Changes to a minibinder against a Synechocystis VOC domain-containing protein

Target sequence: MVFCKKAFLTIGTVHFAEVVAFYQCLLEQQPHPYAPVHYAEFHLPGMALAIFSPHSDHVQEFSCSDPSGFSLCLEVADLTTAIANIAEFHPSILKNSIIDASHGREIYLYDPAGNRLILHESC

Starting binder sequence: MKKTKFKARLRKDPEGNLRLMISAKSPDYRVILTFYYDKKEKKFELSLVIYFNKDGSVDFDIDDKFEDIIKEARKIAKKFLQ

Predicted structure:
């Protein structure tokens, strides 16, 4: 059994600046704490999301993001509005389709490092 | 366009630039048109036309098929400058 005081998601990437810029635009948030090139922390409802650059000895471990069962799921109030806003800085979202999901509808998108996000709108 | 409902929302992007989003909605589809404010020309310029199909697929850059909706959206955008 593991006791933990806190949990958060980390993304290790060799594309640090590009990934940080993506989440700055997506979340409309400046990261804090922030160490340029090295570390950026974003605050979601109920958890943190951190981006870090891997040490040179570990670069290969973080050079590929797929295939993965992990996704960051973001619940949104209006899916089409969210898609239109995201398309301004991430137009590749327009290549995906809105699909029915168990409790509403959703669309997939991928950050610059290939990590999957799911935008979900409840019915 | 008798059954198409238009809604407009003004916002600033993270860099402080003015953006205008116009939603044209009917029972069978939704079109979202995005505009940016060109400070040099002092007007909103159409940036993207997104068509949300009933089956969930998304089309974009098809503005020649929705001329009436685009024309009405441009009229709405001009009113935000008055």
């Amino acid at each position: 059994m593991v006791f933990c005081k806190k949990a958060f998601l980390t993304i290790g990437t060799v594309h640090f600046a590009e990934v940080v810029a993506f989440y700055q635009c997506l979340l409309e948030q400046q990261p804090h704490p922030y160490a340029p090139v090295h570390y950026a922390e974003f605050h979601l409802p109920g958890m943190a999301l951190a981006i870090f650059s891997p040490h040179s000895d570990h670069v290969q471990e973080f050079s590929c993001s797929d295939p993965s069962g992990f996704s960051l799921c973001l619940e949104v109030a209006d899916l089409t509005t969210a898609i239109a806003n995201i398309a301004e800085f991430h137009p590749s979202i327009l290549k995906n389709s809105i699909i029915d999901a168990s409790h509403g509808r959703e669309i997939y998108l991928y950050d610059p490092a290939g990590n999957r996000l799911i935008l979900h709108e409840s019915c | 366009m008798k059954k198409t409902k238009f809604k407009a929302r003004l916002r600033k992007d993270p860099e402080g630039n003015l953006r205008l989003m116009i939603s044209a909605k009917s029972p069978d589809y939704r079109v979202i048109l995005t505009f940016y404010y060109d400070k040099k020309e002092k007007k909103f310029e159409l940036s993207l036309v997104i068509y949300f199909n009933k089956d969930g697929s998304v089309d974009f850059d098809i503005d020649d098929k929705f001329e009436d909706i685009i024309k009405e959206a441009r009229k709405i955008a001009k009113k935000f400058l008055q």

All structures and binding outcomes here were computed, and none was measured.

1. For this binder, M21K/D55F was predicted to hinder binding severely. Binder Met21, on strand 2, had packed against the target's helical Thr81 and Ala84, while Asp55, in a loop, had only grazed target Ile98. The mutant could not be placed reliably. A charge may suit that small helical patch poorly, though either change could have been responsible.

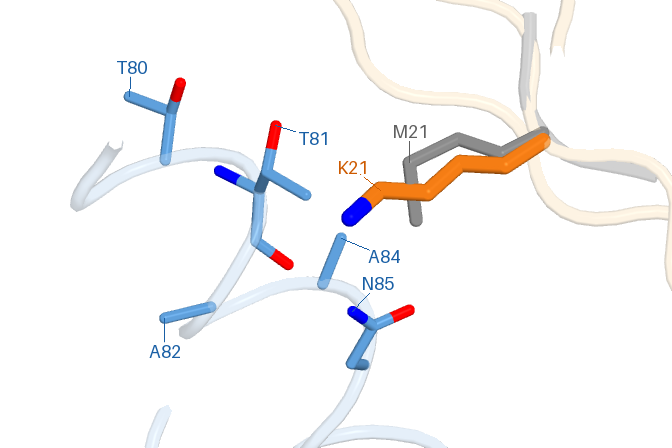
M21K overlaid on the earlier pose, with the old side chain gray, the new one orange, and target residues including Thr81 and Ala84 blue. Throughout, dashed lines are the polar contacts of just the one model drawn; the discussion ignores those that don't recur across predictions.

2. For the R11K/G56A mutant, predicted binding deteriorated sharply, leaving no dependable pose. Binder Arg11, on strand 1, had formed salt bridges with target Glu28 and Glu88 and a hydrogen bond to Asn85. Gly56, on strand 5, had made a backbone hydrogen bond with target Ile98. Lysine has less reach than arginine, and alanine restricts the backbone more than glycine, so either might have mattered.

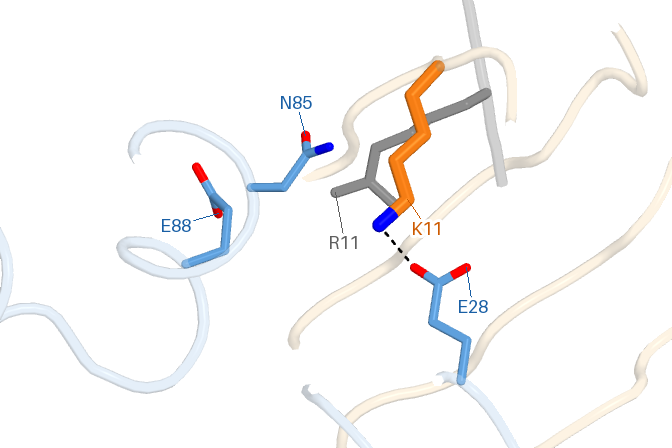
R11K beside target Glu28, Asn85 and Glu88.

3. The R11K/V58A mutant was expected to bind far less avidly than the running best, still the starting design. Binder Val58, on strand 5, had only brushed target Leu94 and Asn96. Again no credible complex emerged. The shared lysine was a suspect, but it was never tested alone.

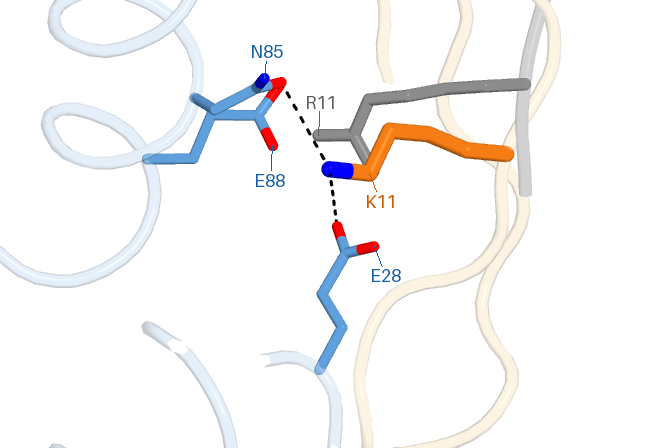
R11K in this mutant, with target Glu28, Asn85 and Glu88.

4. The R19S/V58I changes seemed to hurt predicted binding badly. Binder Arg19, on strand 2, had lain just within reach of target Glu88, and Val58 was similarly peripheral. Serine removed a positive charge near the glutamate, but such faint contacts did not explain why the model could no longer settle on a pose.

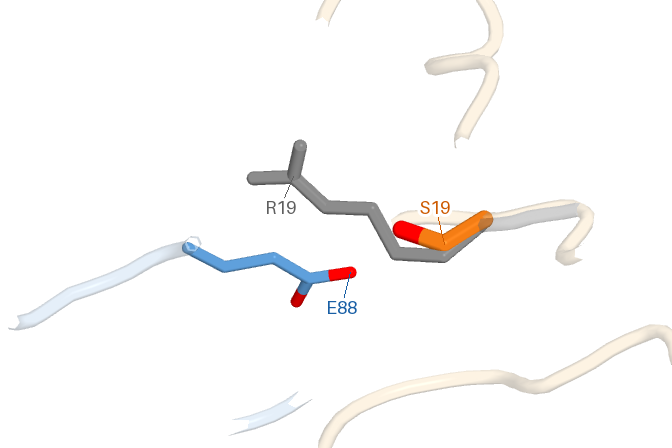
R19S overlaid on the earlier pose, near target Glu88.

5. For this binder, P14L helped predicted binding. Pro14, in a binder loop, had made no lasting contact with the target, whereas leucine packed against Glu28 in a target loop. The longer side chain probably added buried surface, since even glutamate has a nonpolar stem to rest on. This mutant became the running best.

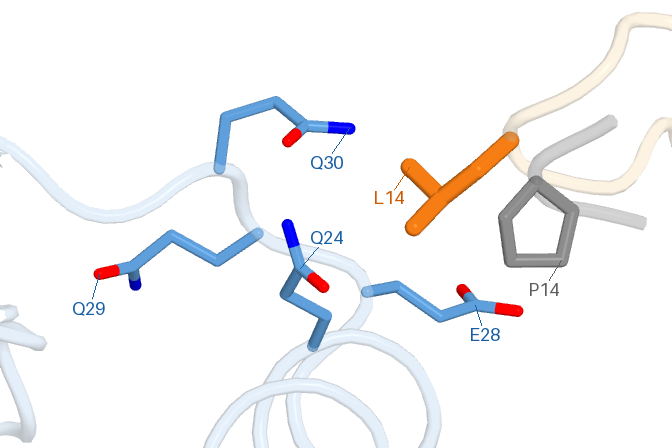
P14L with target Gln24, Glu28, Gln29 and Gln30.

6. For the R19K/I50V mutant, modelled binding deteriorated. Binder Lys19 gained a hydrogen bond to target Asn85 and a salt bridge with Glu88, and Val50, on strand 4, still touched Ala84 and Leu94. Elsewhere, binder Tyr36 engaged Glu88 as Arg11 let go of it, and Leu48 shifted from target Leu94 to Ala87. The smaller valine may have filled its hydrophobic site less well, outweighing the polar gains. Neither change was kept.

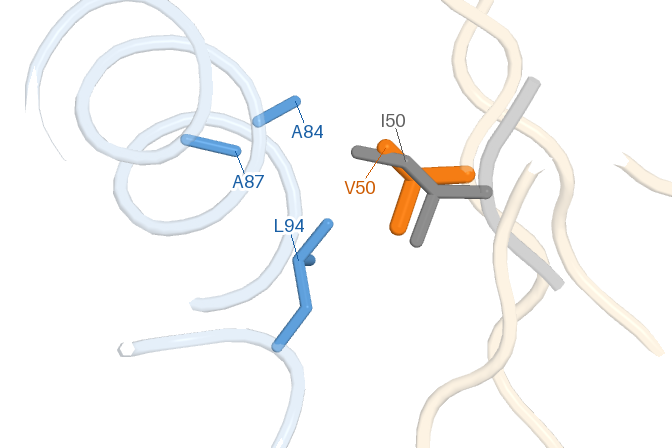
I50V against target Ala84, Ala87 and Leu94.

7. The R9K/F52N mutant was predicted to bind much less avidly than the running best and had no reliable pose. Binder Arg9, on strand 1, had only skimmed target Thr81 and Asn85, but Phe52, on strand 4, had covered Thr80, Ile83 and Ile98. Putting a small polar amide on that largely hydrophobic patch was the likelier cause.

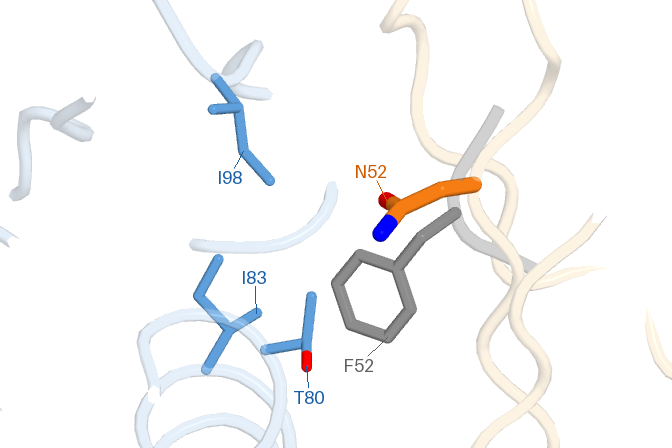
F52N overlaid on the earlier pose, facing target Thr80, Ile83 and Ile98.

8. The S47R/V58L changes seemed to help in the prediction. Binder position 47, on strand 4, made no stable target contact with either side chain, while Leu58 packed on target Leu94, which valine had barely reached. Binder Tyr36 also gained packing and a hydrogen bond with Glu88, while the Arg11 bridge to Glu88 and the Leu48 contact with Leu94 disappeared. Leucine's extra reach plausibly helped, although it was not isolated. Both changes entered the running best.

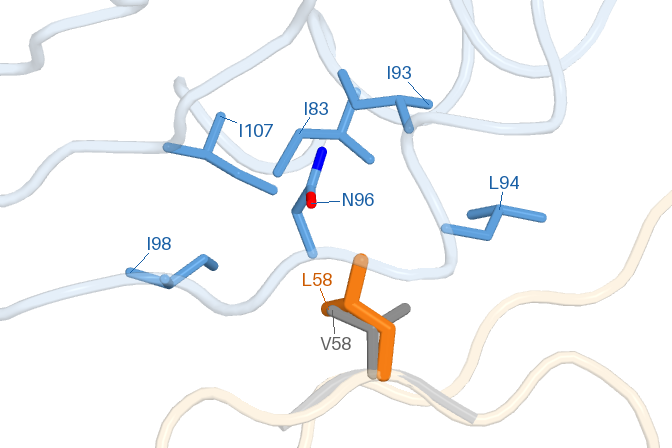
V58L among target residues including Leu94, Asn96 and Ile98.

9. For this binder, M21F was predicted to hinder binding. Methionine had rested on target Thr81 and Ala84, and phenylalanine packed against Asn85 instead. The rigid ring apparently fitted this helix face less well than the flexible chain, so Met21 stayed.

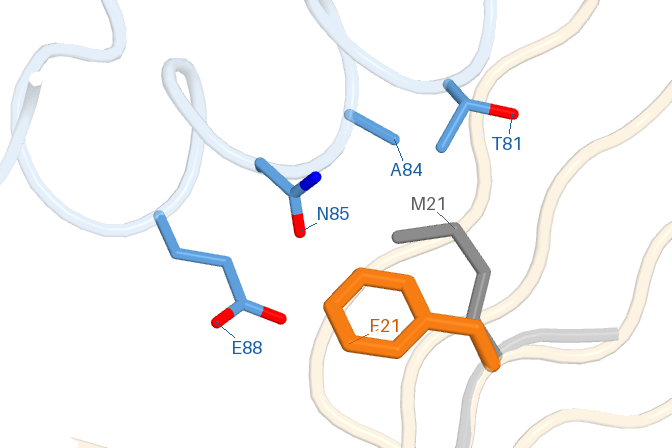
M21F beside target Thr81, Ala84, Asn85 and Glu88.

10. For the L14I/L48E mutant, computed binding deteriorated steeply, and its placement became uncertain. Binder Leu14 had packed on target Glu28, and Leu48, on strand 4, on Ala87. Glutamate brought a negative charge to a nonpolar contact close to target Glu88, which was probably more disruptive than exchanging leucine for its isomer.

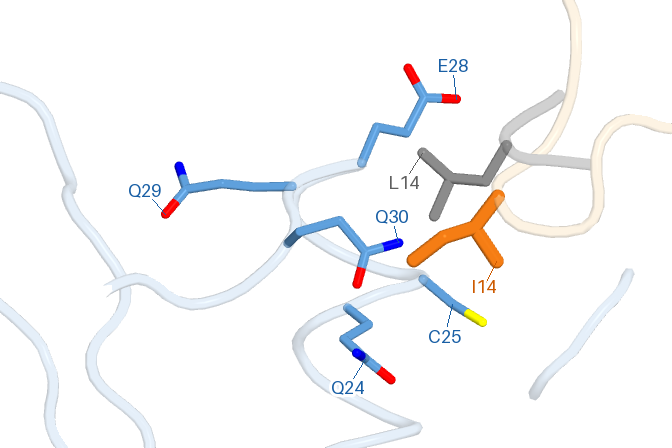
L14I with target Glu28 and neighbors including Gln24 and Gln30.

11. The K39L mutant was expected to bind about as well as the running best. Neither side chain at this binder loop position held a contact with the target, consistent with the loss of charge making little difference. The change was not kept.

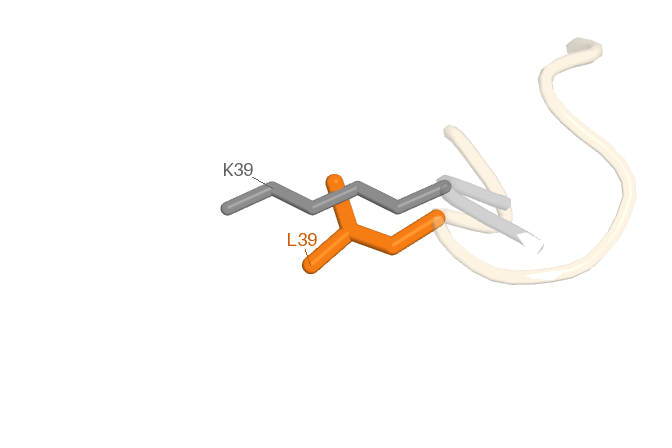
K39L, with no target residue close enough to be drawn.

12. The I32F/F52R changes seemed to hurt predicted binding greatly, and no trustworthy pose remained. Binder Ile32, on strand 3, had packed on target Ala84. A ring there may have crowded the helix, while arginine replaced Phe52 with a charge facing target Ile83 and Ile98, near the like-charged Arg105.

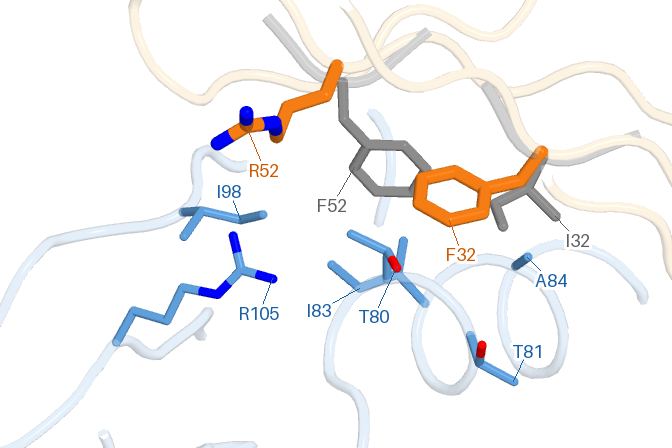
I32F/F52R overlaid on the earlier pose, with target residues including Ile83, Ala84, Ile98 and Arg105.

13. For this binder, T34K was predicted to be binding-neutral. Thr34, on binder strand 3, had packed on target Glu88. Lysine retained that contact and added a salt bridge to it and a hydrogen bond to Asn85. The cost of desolvating and ordering a lysine may have cancelled these gains. The running best kept threonine.

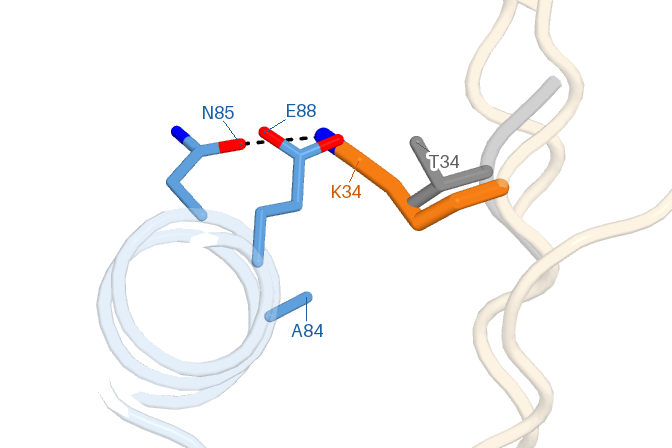
T34K next to target Ala84, Asn85 and Glu88.

14. For the F52L/G56V mutant, predicted binding deteriorated drastically, with no convincing complex. Leucine kept binder position 52 hydrophobic but offered less surface to target Thr80, Ile83 and Ile98. Valine may also have distorted the backbone where Gly56 had bonded to Ile98. The two effects could not be separated.

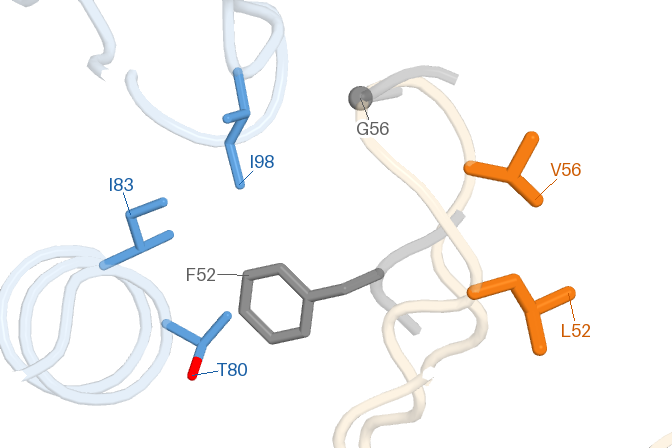
F52L/G56V overlaid on the earlier pose, near target Thr80, Ile83 and Ile98.

15. The Y36K/F52S mutant was expected to bind far less avidly than the running best and could not be positioned with confidence. Binder Tyr36, on strand 3, had both packed against and hydrogen-bonded to target Glu88. Lysine could in principle pair with that glutamate, but serine was probably too small and polar to cover the patch vacated by Phe52.

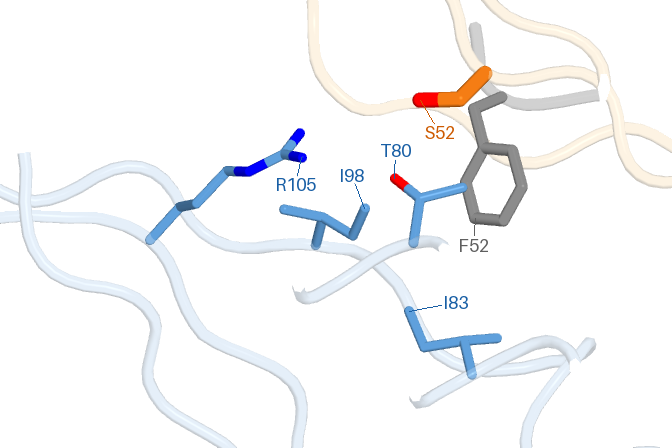
F52S with target Thr80, Ile83, Ile98 and Arg105.

16. The R11S/L14E changes seemed to do nothing to predicted binding. Binder Arg11 had formed a salt bridge with target Glu28 and Leu14 had packed on it, yet neither replacement maintained a target contact. The contacts did not explain this tolerance, given the earlier gain from Leu14, but Arg11 was evidently dispensable in this setting. The running best was unchanged.

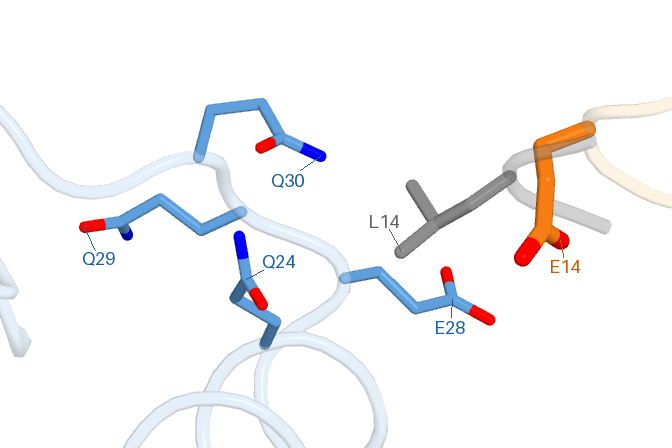
L14E near target Gln24, Glu28, Gln29 and Gln30.

17. For this binder, R30Q/F60L helped predicted binding. Binder Arg30, on strand 3, had bridged to target Asp78 but also sat close to the positive Arg105. Glutamine gave up both interactions while preserving the packing and hydrogen bond with Thr80. In a binder loop, Leu60 packed on target Leu94 as phenylalanine had. Relief of charge repulsion or a better fit at Leu94 could have accounted for the gain, and both changes were carried forward.

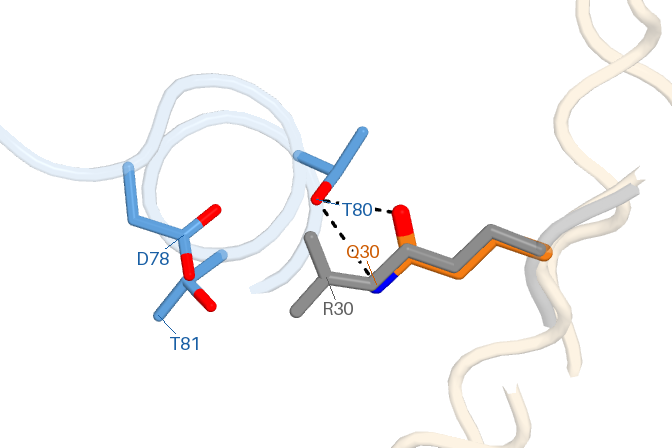
R30Q beside target Asp78, Thr80 and Thr81.

18. For the R19S/S57G mutant, modelled binding deteriorated. In the running best, binder Arg19 by now hydrogen-bonded to target Asn85 and made packing and a salt bridge with Glu88, all of which serine lost. Ser57, on strand 5, had only grazed target Ser97, and glycine made no regular contact. The missing polar anchor was the likelier cause, though glycine may also have loosened the strand. Both changes were dropped.

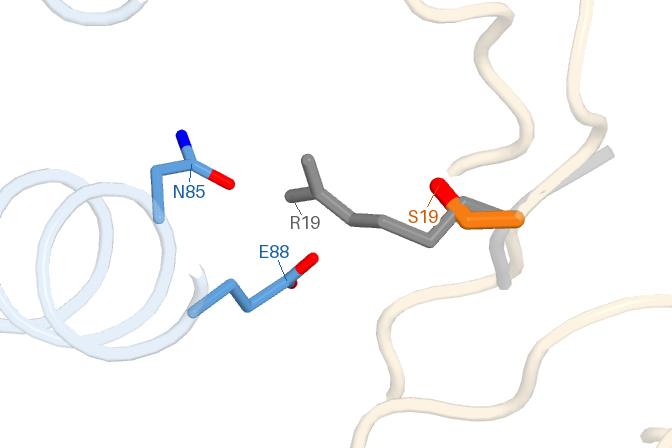
R19S with target Asn85 and Glu88.

19. The L14F/R19K mutant was predicted to bind more avidly than the running best and replaced it. Binder Phe14 still packed on target Glu28, perhaps over a broader surface. Lys19 lost arginine's packing on Glu88 but kept the salt bridge and the hydrogen bond to Asn85. Neither change could be credited alone, although the result suggested that I50V had been the liability in mutant 6.

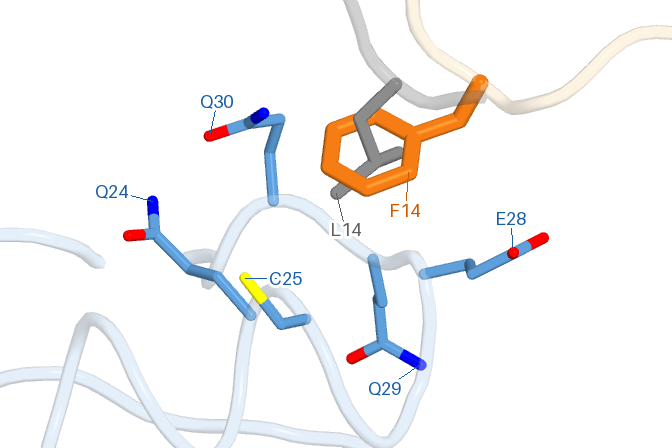
L14F with target Glu28 and neighbors including Gln24 and Gln30.

Mutant 19 was the best design overall, with a confidently modelled interface and far better predicted binding than the start. It carried P14F/R19K/R30Q/S47R/V58L/F60L.

Final binder sequence: MKKTKFKARLRKDFEGNLKLMISAKSPDYQVILTFYYDKKEKKFELRLVIYFNKDGSLDLDIDDKFEDIIKEARKIAKKFLQ

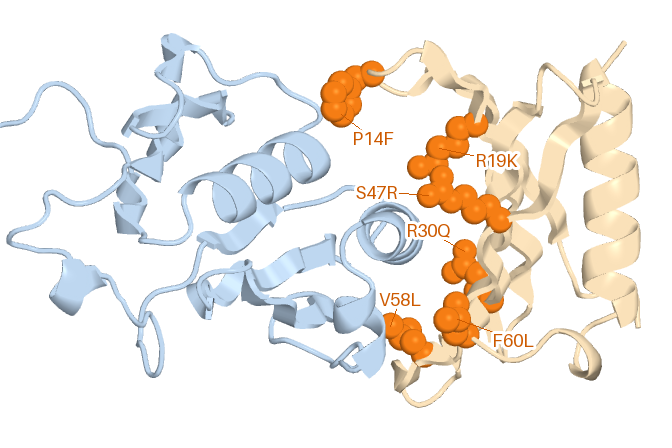
The final complex, with the target pale blue, the binder pale orange, and side chains differing from the start as orange spheres.

The predictions favored a binder that laid hydrophobic strand residues across the target's helices and adjoining loop. Binder Phe52 covered target Thr80, Ile83 and Ile98, with Gly56 bonding to the Ile98 backbone. Ile50, Leu58 and Leu60 gathered around target Leu94, Ile32 rested on Thr80 and Ala84, and flexible Met21 lay against Thr81 and Asn85.

Around this core, they favored a long positive side chain at binder position 19 for target Asn85 and Glu88, Tyr36 on Glu88, a neutral hydrogen-bonding residue at 30 for Thr80, and leucine or phenylalanine at 14 near Glu28, though that last contact was not essential.

Every mutant that replaced Phe52 or Gly56, or put a charge at 21 or 48, was predicted to bind far worse, although each carried a second change. The predictions also argued against a ring at 21 and, less certainly, a smaller residue at 50 or serine at 19. An additional salt bridge to Glu88 from position 34 brought no predicted benefit.